Mutating a nanobody against TraM

The target is TraM, a transcriptional repressor from Phyllobacteriaceae, and the binder is a nanobody of 126 residues. All structures and binding outcomes here are computed predictions, with no experimental measurement behind them.

Target sequence: MSAQNPARDRPAPSAERSIASLLENLSEVERERLAVDVIRQNRRYLEHAQTLFERLRNSDGAIAVHGDAGRNDLRHEYHFALVNLSGHHQVVRAVIDALGYVPDVPDATSSGETAQGLN

Starting nanobody: QVQLVESGGGLVQAGGSLRLSCAVSGRTSSLDAMGWFRQAPGKEREFVATILLLVGTTLYADSVKGRFTISRDTAKNMVFLQMNSLKIEDTALYYCAVSGSDRYPAIPEPSGYDYWGQGTQVTVSS

Backbone model:
Amino acid sequence: MSAQNPARDRPAPSAERSIASLLENLSEVERERLAVDVIRQNRRYLEHAQTLFERLRNSDGAIAVHGDAGRNDLRHEYHFALVNLSGHHQVVRAVIDALGYVPDVPDATSSGETAQGLN
Amino acid sequence: QVQLVESGGGLVQAGGSLRLSCAVSGRTSSLDAMGWFRQAPGKEREFVATILLLVGTTLYADSVKGRFTISRDTAKNMVFLQMNSLKIEDTALYYCAVSGSDRYPAIPEPSGYDYWGQGTQVTVSS
Repeated sequence: MSAQNPARDRPAPSAERSIASLLENLSEVERERLAVDVIRQNRRYLEHAQTLFERLRNSDGAIAVHGDAGRNDLRHEYHFALVNLSGHHQVVRAVIDALGYVPDVPDATSSGETAQGLN
Repeated sequence: QVQLVESGGGLVQAGGSLRLSCAVSGRTSSLDAMGWFRQAPGKEREFVATILLLVGTTLYADSVKGRFTISRDTAKNMVFLQMNSLKIEDTALYYCAVSGSDRYPAIPEPSGYDYWGQGTQVTVSS
């Protein structure tokens, strides 16, 4: 269910290359394949931000391995991860809107995909 | 204009299970994420779990992964936290929280959430 007018739909400047227009000529199968990939990438961004948050929390509490400069670099990495995650959230929304449903993307529960294996 | 009511807390022995519920009412059409946080006495409020509403992605704090499961009932605007294999260090006041679609997703941080419940106490004994 999507209400397209007052609360969610806002006037946009003329967007020359919207995600919706990029997907316009793709089949449903092709759109779903992209949506799956985008959702997987979103999970990587989310897990990356979580990992950095936990490292920041640990550097405040019990064990400080580096001085103030190292902590400032870690905080920068965390904020950079949050900016990327926030931007990518909009990509996910646009792709799902163009597909019209949310495909099932199973979580990695085996040794195949871990937070350590993501960039 | 969003209200959250947690329930399901209580006293339970170590190794036991508990299921928390959060009923969300009001203007729910613009919500992006629902999560659980907890606060033990003398400590800062800490992240437990979240679910992103658009695609259903879940995230868990390392300390609860494998033991706790967040889930939702989209039709009833409810979110749940199934807590298994409870430990004494899980004792805390547990808060339900939700964020709107105009928020940056600071998922492990309380500042990323707009509306909060009053909390439900979970006490793990022995």

The site is mostly helical, drawing on target residues from Ile39 to Arg57 and from Tyr78 to Ile96, with Val102 and Asp107 in loops. It mixes hydrophobic side chains, such as Leu46 and Phe53, with charged ones, such as Arg43 and Arg93. Residues are numbered sequentially along each chain, not by an antibody scheme.

All mutations are in the nanobody. Each mutant is made from and compared with the reference, the best design so far, which at first is the starting nanobody.

1. Q: Would you expect L52Y/L59F/P108L to loosen the nanobody's hold on TraM? A: Yes, the predicted hold is far looser, and the reference stays. In CDR2, Leu52 rests against the target's Leu46, whereas Tyr52 lies against His89 instead. Phe59 keeps Leu59's contacts with the target's Leu46 and Gln50 and adds Glu47. In CDR3, Leu108 keeps the proline's contact with the target's Phe53 and adds Gln50. The pose shifts, separating the binder's Phe47 from Gln50 and its Val55 from Val102. The aromatic rings may be too bulky for the space around Leu46, though no mutation is tested alone.

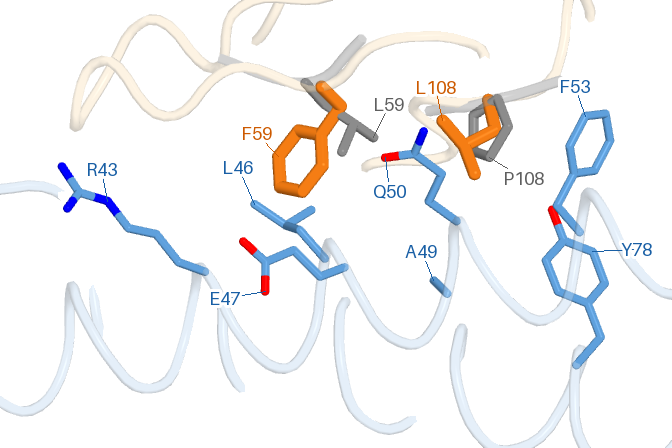
L59F and P108L near the target's Leu46, Glu47, Gln50 and Phe53, with old side chains in gray, new ones in orange and target residues in blue. Each close-up shows one of several predicted models, with close polar atoms joined by dashes; some don't hold up in repeat predictions, and the text doesn't count them.

2. Q: Would swapping the reference for L54R/T57V/P105Y improve our hit against the target? A: No, it is a predicted setback and is not kept. Leu54 in CDR2 lies against the target's Val92 and Arg93, and Arg54 gives this up for a salt bridge with Asp97. Position 57, also in CDR2, moves from the target's Leu46 to Arg43. In CDR3, Tyr105 reaches the target's Ser86, where the proline has no steady partner. The pose shifts, and the binder's Val55 loses Val102. An exposed salt bridge may be poor compensation for hydrophobic packing, but any of the mutations could contribute.

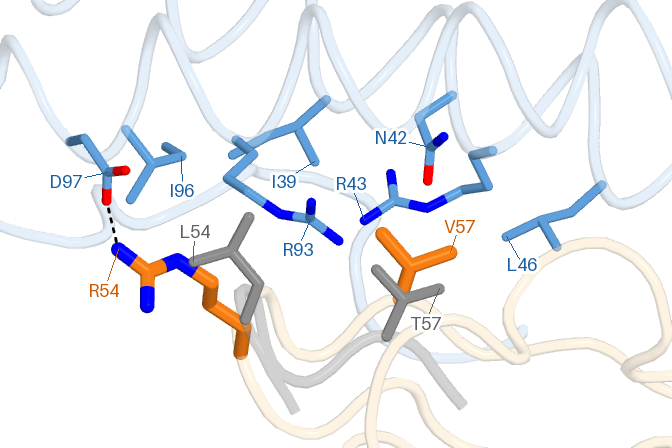
L54R and T57V with the target's Arg43, Leu46, Arg93 and Asp97.

3. Q: Is the D32N mutant worse at binding than the reference? A: No, they are predicted to be comparable, so the reference stands. Asp32 in CDR1 hydrogen-bonds to the target's His89 and forms a salt bridge with Arg93. Asparagine, similar in shape but uncharged, makes only a hydrogen bond to Arg93. Since this mutation comes alone, it suggests that the negative charge is dispensable here.

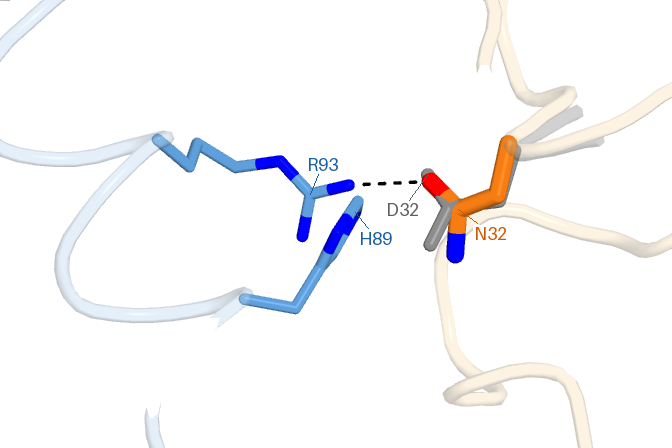
D32N beside the target's His89 and Arg93.

4. Q: Will L54P/Y104Q/A106G let the nanobody engage the target more strongly? A: No, about as strongly in the prediction, and the reference is unchanged. Pro54 touches the target's Ile96 in place of Val92 and Arg93. In CDR3, Gln104 keeps the tyrosine's contact with the target's Ser86 and adds a hydrogen bond to it, while position 106 trades a faint touch on Leu82 for one on Leu46. As the pose shifts, the binder's Asp62, Pro105 and Ile107 meet Glu54, His89 and Leu82, respectively. Its Phe47, Val55 and Ile107 part from Gln50, Ile96 and Leu46. The gains and losses plausibly cancel.

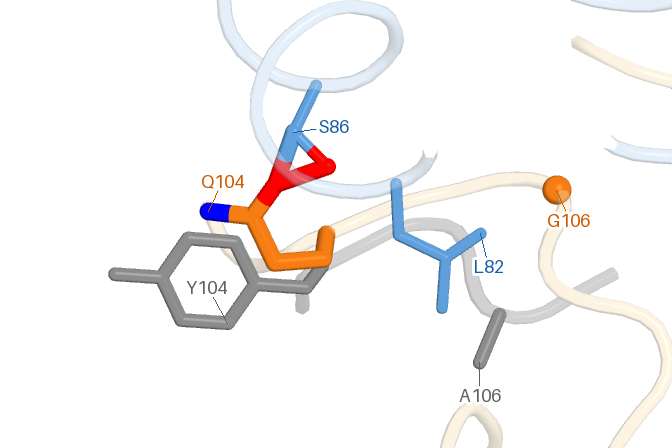
Y104Q and A106G near the target's Leu82 and Ser86.

5. Q: For D32Y/Y104S/E109Y, in which direction, if any, does binding change? A: Sharply downward: predicted binding deteriorates, and the mutant is dropped. It cannot be placed reliably on the target, so only the old contacts can be read. Asp32 pairs with the target's His89 and Arg93, and Tyr104 leans on Ser86. Glu109 in CDR3 lies against the target's Phe53 and Tyr78 and hydrogen-bonds to the latter. Large rings at 32 and 109 might disrupt these polar pairings, and serine at 104 offers much less surface, but their effects cannot be separated.

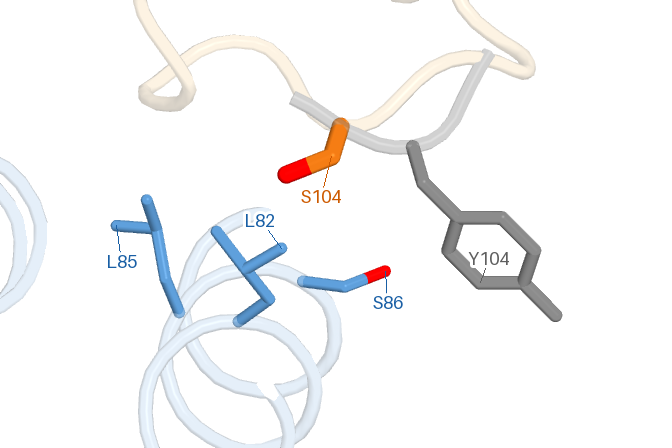
Y104S, laid onto the earlier design's pose, near the target's Leu82, Leu85 and Ser86.

6. Q: Should we expect D32Y/L54G to weaken the nanobody's grip? A: Yes, the predicted grip is much weaker, and the reference remains. Again no trustworthy binding arrangement emerges. Both original residues meet the target's Arg93, with Asp32 also reaching His89 and Leu54 reaching Val92. Glycine removes the hydrophobic side chain and makes the loop more flexible. Since asparagine is tolerated at 32, any harm from tyrosine probably reflects its bulk more than the missing charge.

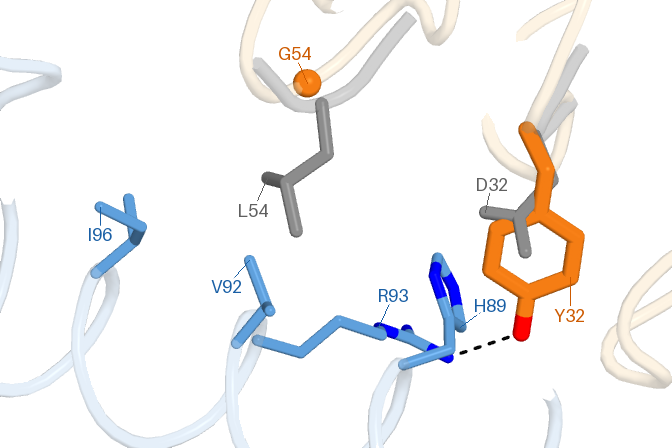
D32Y and L54G with the target's His89, Val92, Arg93 and Ile96.

7. Q: Would replacing the reference with L54H/P105A/P108Q be an improvement? A: No, the prediction is a step back, so it is set aside. His54 still touches the target's Arg93 but loses Val92. Ala105, like the proline, has no lasting partner, and Gln108 stays against the target's Phe53. The binder gains a backbone hydrogen bond from Tyr60 to Gln50 and a contact from Asp62 to Glu54, while its Phe47 leaves Gln50 and its Val55 leaves Ile96 and Val102. Poorer hydrophobic packing by CDR2 is a plausible cause, though the more polar residue at 108 may also matter.

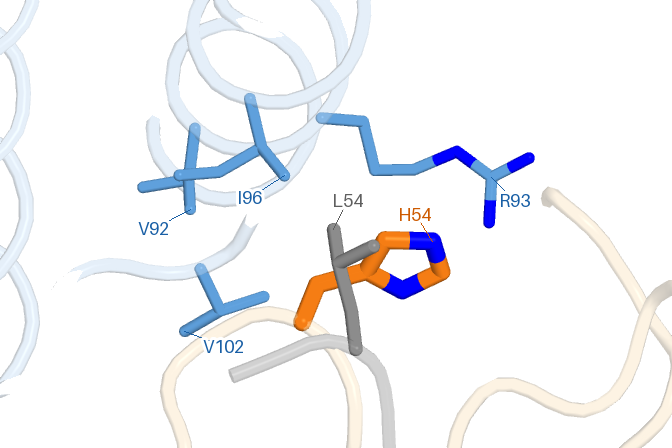
L54H near the target's Val92, Arg93, Ile96 and Val102.

8. Q: Is V55G/T58A/E109Y a poorer binder than the reference? A: Yes, far poorer by prediction, and it goes no further. Its position on the target is too uncertain to describe new contacts. Val55 in CDR2 nestles against the target's Ile39, Ile96 and Val102, a hydrophobic patch that glycine has no side chain to fill. Neighboring Thr58 has no regular partner. Replacing Glu109 again removes the carboxylate that can hydrogen-bond to the target's Tyr78. Positions 55 and 109 are the likelier suspects, although neither is isolated.

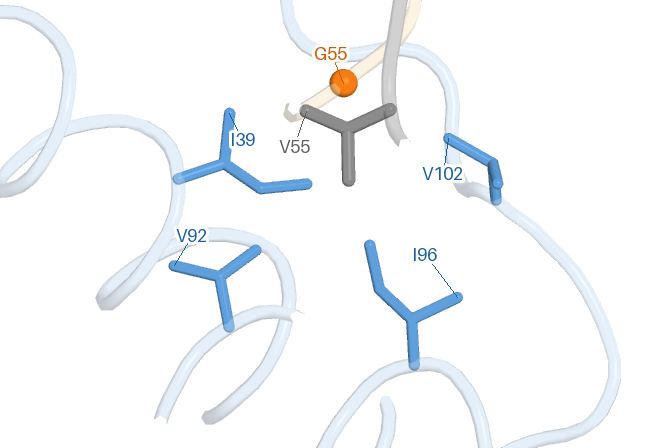
V55G beside the target's Ile39, Val92, Ile96 and Val102.

9. Q: Will L59I make the nanobody bind more strongly? A: No, the modelled strength is about the same, and the reference holds. Ile59 lies against the target's Leu46 and Gln50 just as leucine does. The pose shifts and the binder's Leu54 picks up Ile96, with no evident benefit. This spot seems indifferent to where the aliphatic side chain branches.

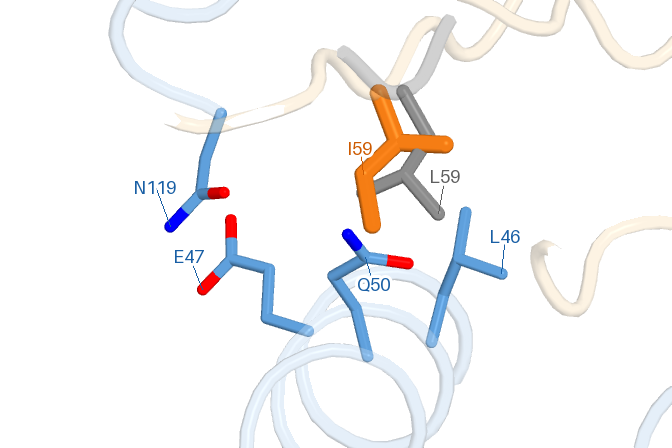
L59I with the target's Leu46, Glu47 and Gln50.

10. Q: Which way, if at all, does L54F/Y104L move binding? A: Downward: computed binding worsens, so the mutant is discarded. Phe54 retains the target's Arg93 but loses Val92, and Leu104 takes over the tyrosine's contact with Ser86. The binder's Pro108 gains Gln50, while its Val55 loses Val102. Hydrophobicity alone may not suffice at 54, where a broad ring could fit less well than leucine. Leu104 also cannot hydrogen-bond through its side chain, so the cause remains open.

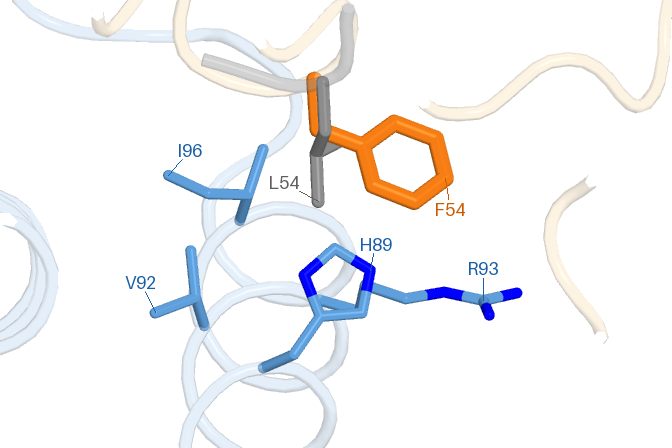
L54F near the target's His89, Val92, Arg93 and Ile96.

11. Q: Would you expect L59V to loosen the hold on the target? A: No, the predicted hold is essentially unchanged, and so is the reference. The shorter Val59 still reaches the target's Leu46 and Gln50. With a shift in pose, the binder's Asp62 meets Glu54 and its Val55 leaves Ile96. Leucine, isoleucine and valine thus appear interchangeable at 59.

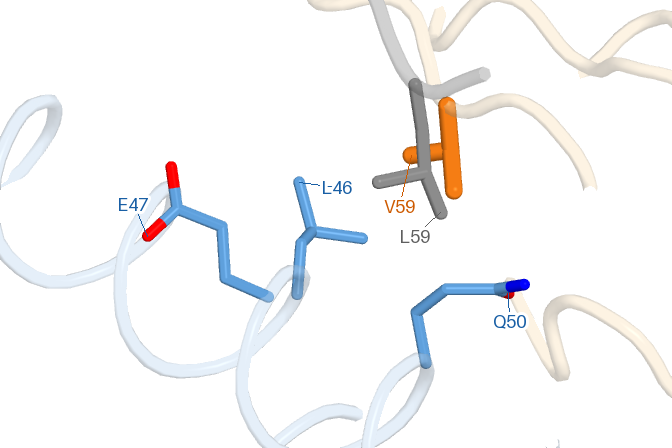
L59V with the target's Leu46, Glu47 and Gln50.

12. Q: Would swapping the reference for T57Y/Y104R give us a better hit? A: Yes, it is a predicted improvement and becomes the new reference. Thr57 touches the target's Leu46, whereas Tyr57 lies along Arg43 and Glu47 and hydrogen-bonds to Glu47. A ring with a hydroxyl suits such long, charged side chains, offering both a flat surface and a polar partner. Arg104 replaces the tyrosine's packing against the target's Ser86 with a hydrogen bond. The pose shifts: the binder's Leu54 gains Ile96, and its Val55 exchanges Ile96 and Val102 for Asn42 and a backbone hydrogen bond to Arg43. The binder's Phe47 also leaves Gln50, so that contact and Val55's old ones are evidently not essential. Either mutation, or both, may supply the gain.

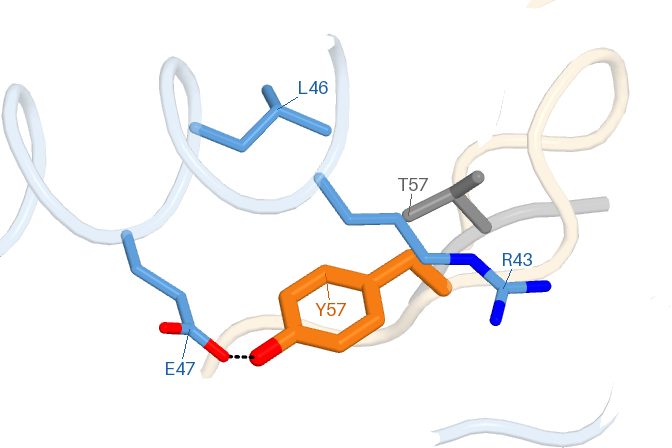
T57Y beside the target's Arg43, Leu46 and Glu47.

13. Q: Does R103T bind worse than the reference? A: No, the two are comparable in the prediction, and the mutation is not carried forward. Arginine and threonine at this CDR3 position both merely graze the target's His89. A new backbone hydrogen bond from the binder's Ser101 to Arg93 brings no clear advantage. Position 103 seems peripheral.

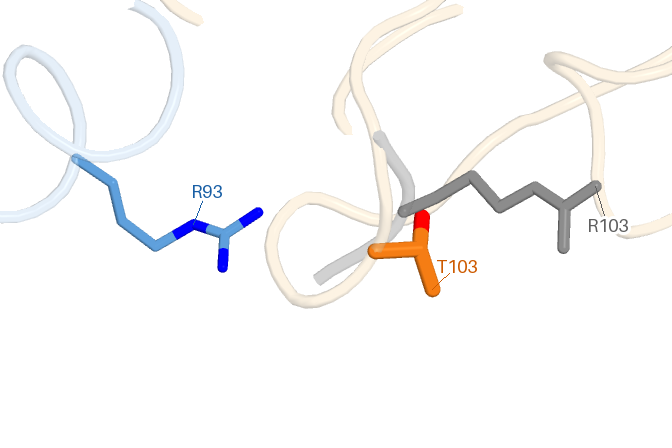
R103T near the target's Arg93.

14. Q: Will G56N let the nanobody engage TraM more strongly? A: Yes, more strongly by prediction, and it joins T57Y/Y104R in the reference. Gly56 in CDR2 makes a backbone hydrogen bond to the target's Arg43, and Asn56 makes the same one. The gain belongs to this mutation alone, but the contacts do not explain it. Asparagine tolerates many of the backbone angles that glycine adopts while being less flexible, so it might steady the loop.

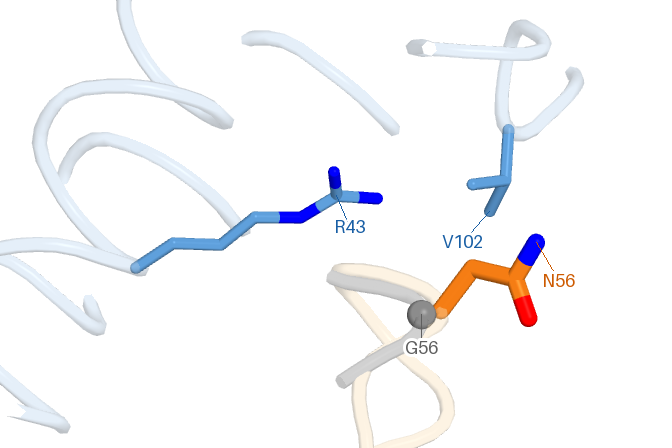
G56N with the target's Arg43 and Val102.

15. Q: For D32N/L52I/P108L, what is the direction of any change in binding? A: Upward: predicted binding improves, and all these mutations are kept. Asn32 gives up the salt bridge with the target's Arg93 and only brushes that residue and His89. Ile52 stays against the target's Leu46, and Leu108 against Gln50 and Phe53. The pose shifts, bringing the binder's Tyr57 to Asp107, while its Pro105 leaves Leu85 and His89 and its Ile107 leaves Leu82. A closer hydrophobic fit at 52 or 108 is possible, but the contacts single out no cause. P108L also appears in the first mutant, so the difference there probably lies in its companions or the background.

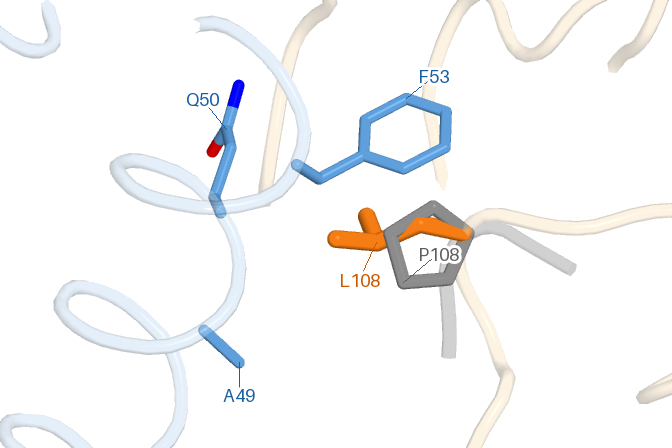
P108L near the target's Ala49, Gln50 and Phe53.

The best design overall carries D32N/L52I/G56N/T57Y/Y104R/P108L. It is predicted to bind far better than the starting nanobody, with a confidently modelled interface.

Final nanobody: QVQLVESGGGLVQAGGSLRLSCAVSGRTSSLNAMGWFRQAPGKEREFVATIILLVNYTLYADSVKGRFTISRDTAKNMVFLQMNSLKIEDTALYYCAVSGSDRRPAILEPSGYDYWGQGTQVTVSS

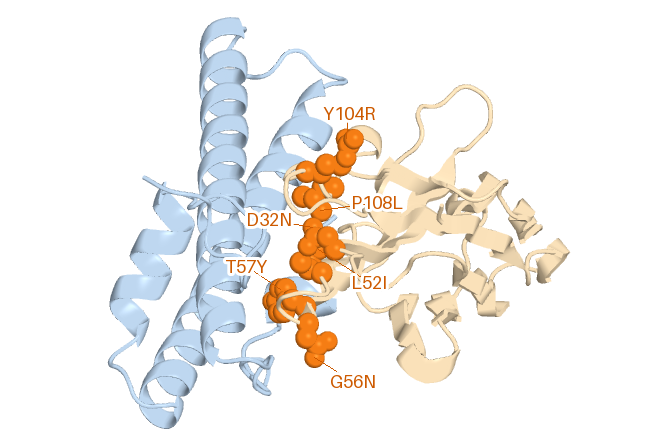
The whole final complex, with the target in pale blue, the binder in pale orange and side chains that differ from the start as orange spheres.

The predictions favor a binder whose CDR2 carries much of the interface. Aliphatic side chains at 52 and 59 cover the target's Leu46, and leucine at 54 meets His89, Val92, Arg93 and Ile96. Valine at 55 sits against the target's Ile39, Asn42 and Arg43, asparagine is preferred to glycine at 56, and tyrosine at 57 spans Arg43 to Glu47 with a hydrogen bond to the latter.

In CDR3, the favored design puts leucine at 108 against the target's Gln50 and Phe53, and glutamate at 109 against Phe53 and Tyr78, hydrogen-bonded to Tyr78. A long polar residue is acceptable at 104, though Arg104 is not among the final model's main contacts. Position 32 accepts a small polar residue without a charge. The framework helps too, with a salt bridge from the binder's Glu46 to Arg57 and backbone hydrogen bonds from its Tyr60 and Asp62 to Gln50 and Glu54.

The predictions disfavor mutants with tyrosine at 32 or 109, aromatic rings at 52 and 59, glycine at 54 or 55, or arginine, histidine or phenylalanine at 54. Each of these appears only alongside other mutations, so they are cautions and not isolated effects.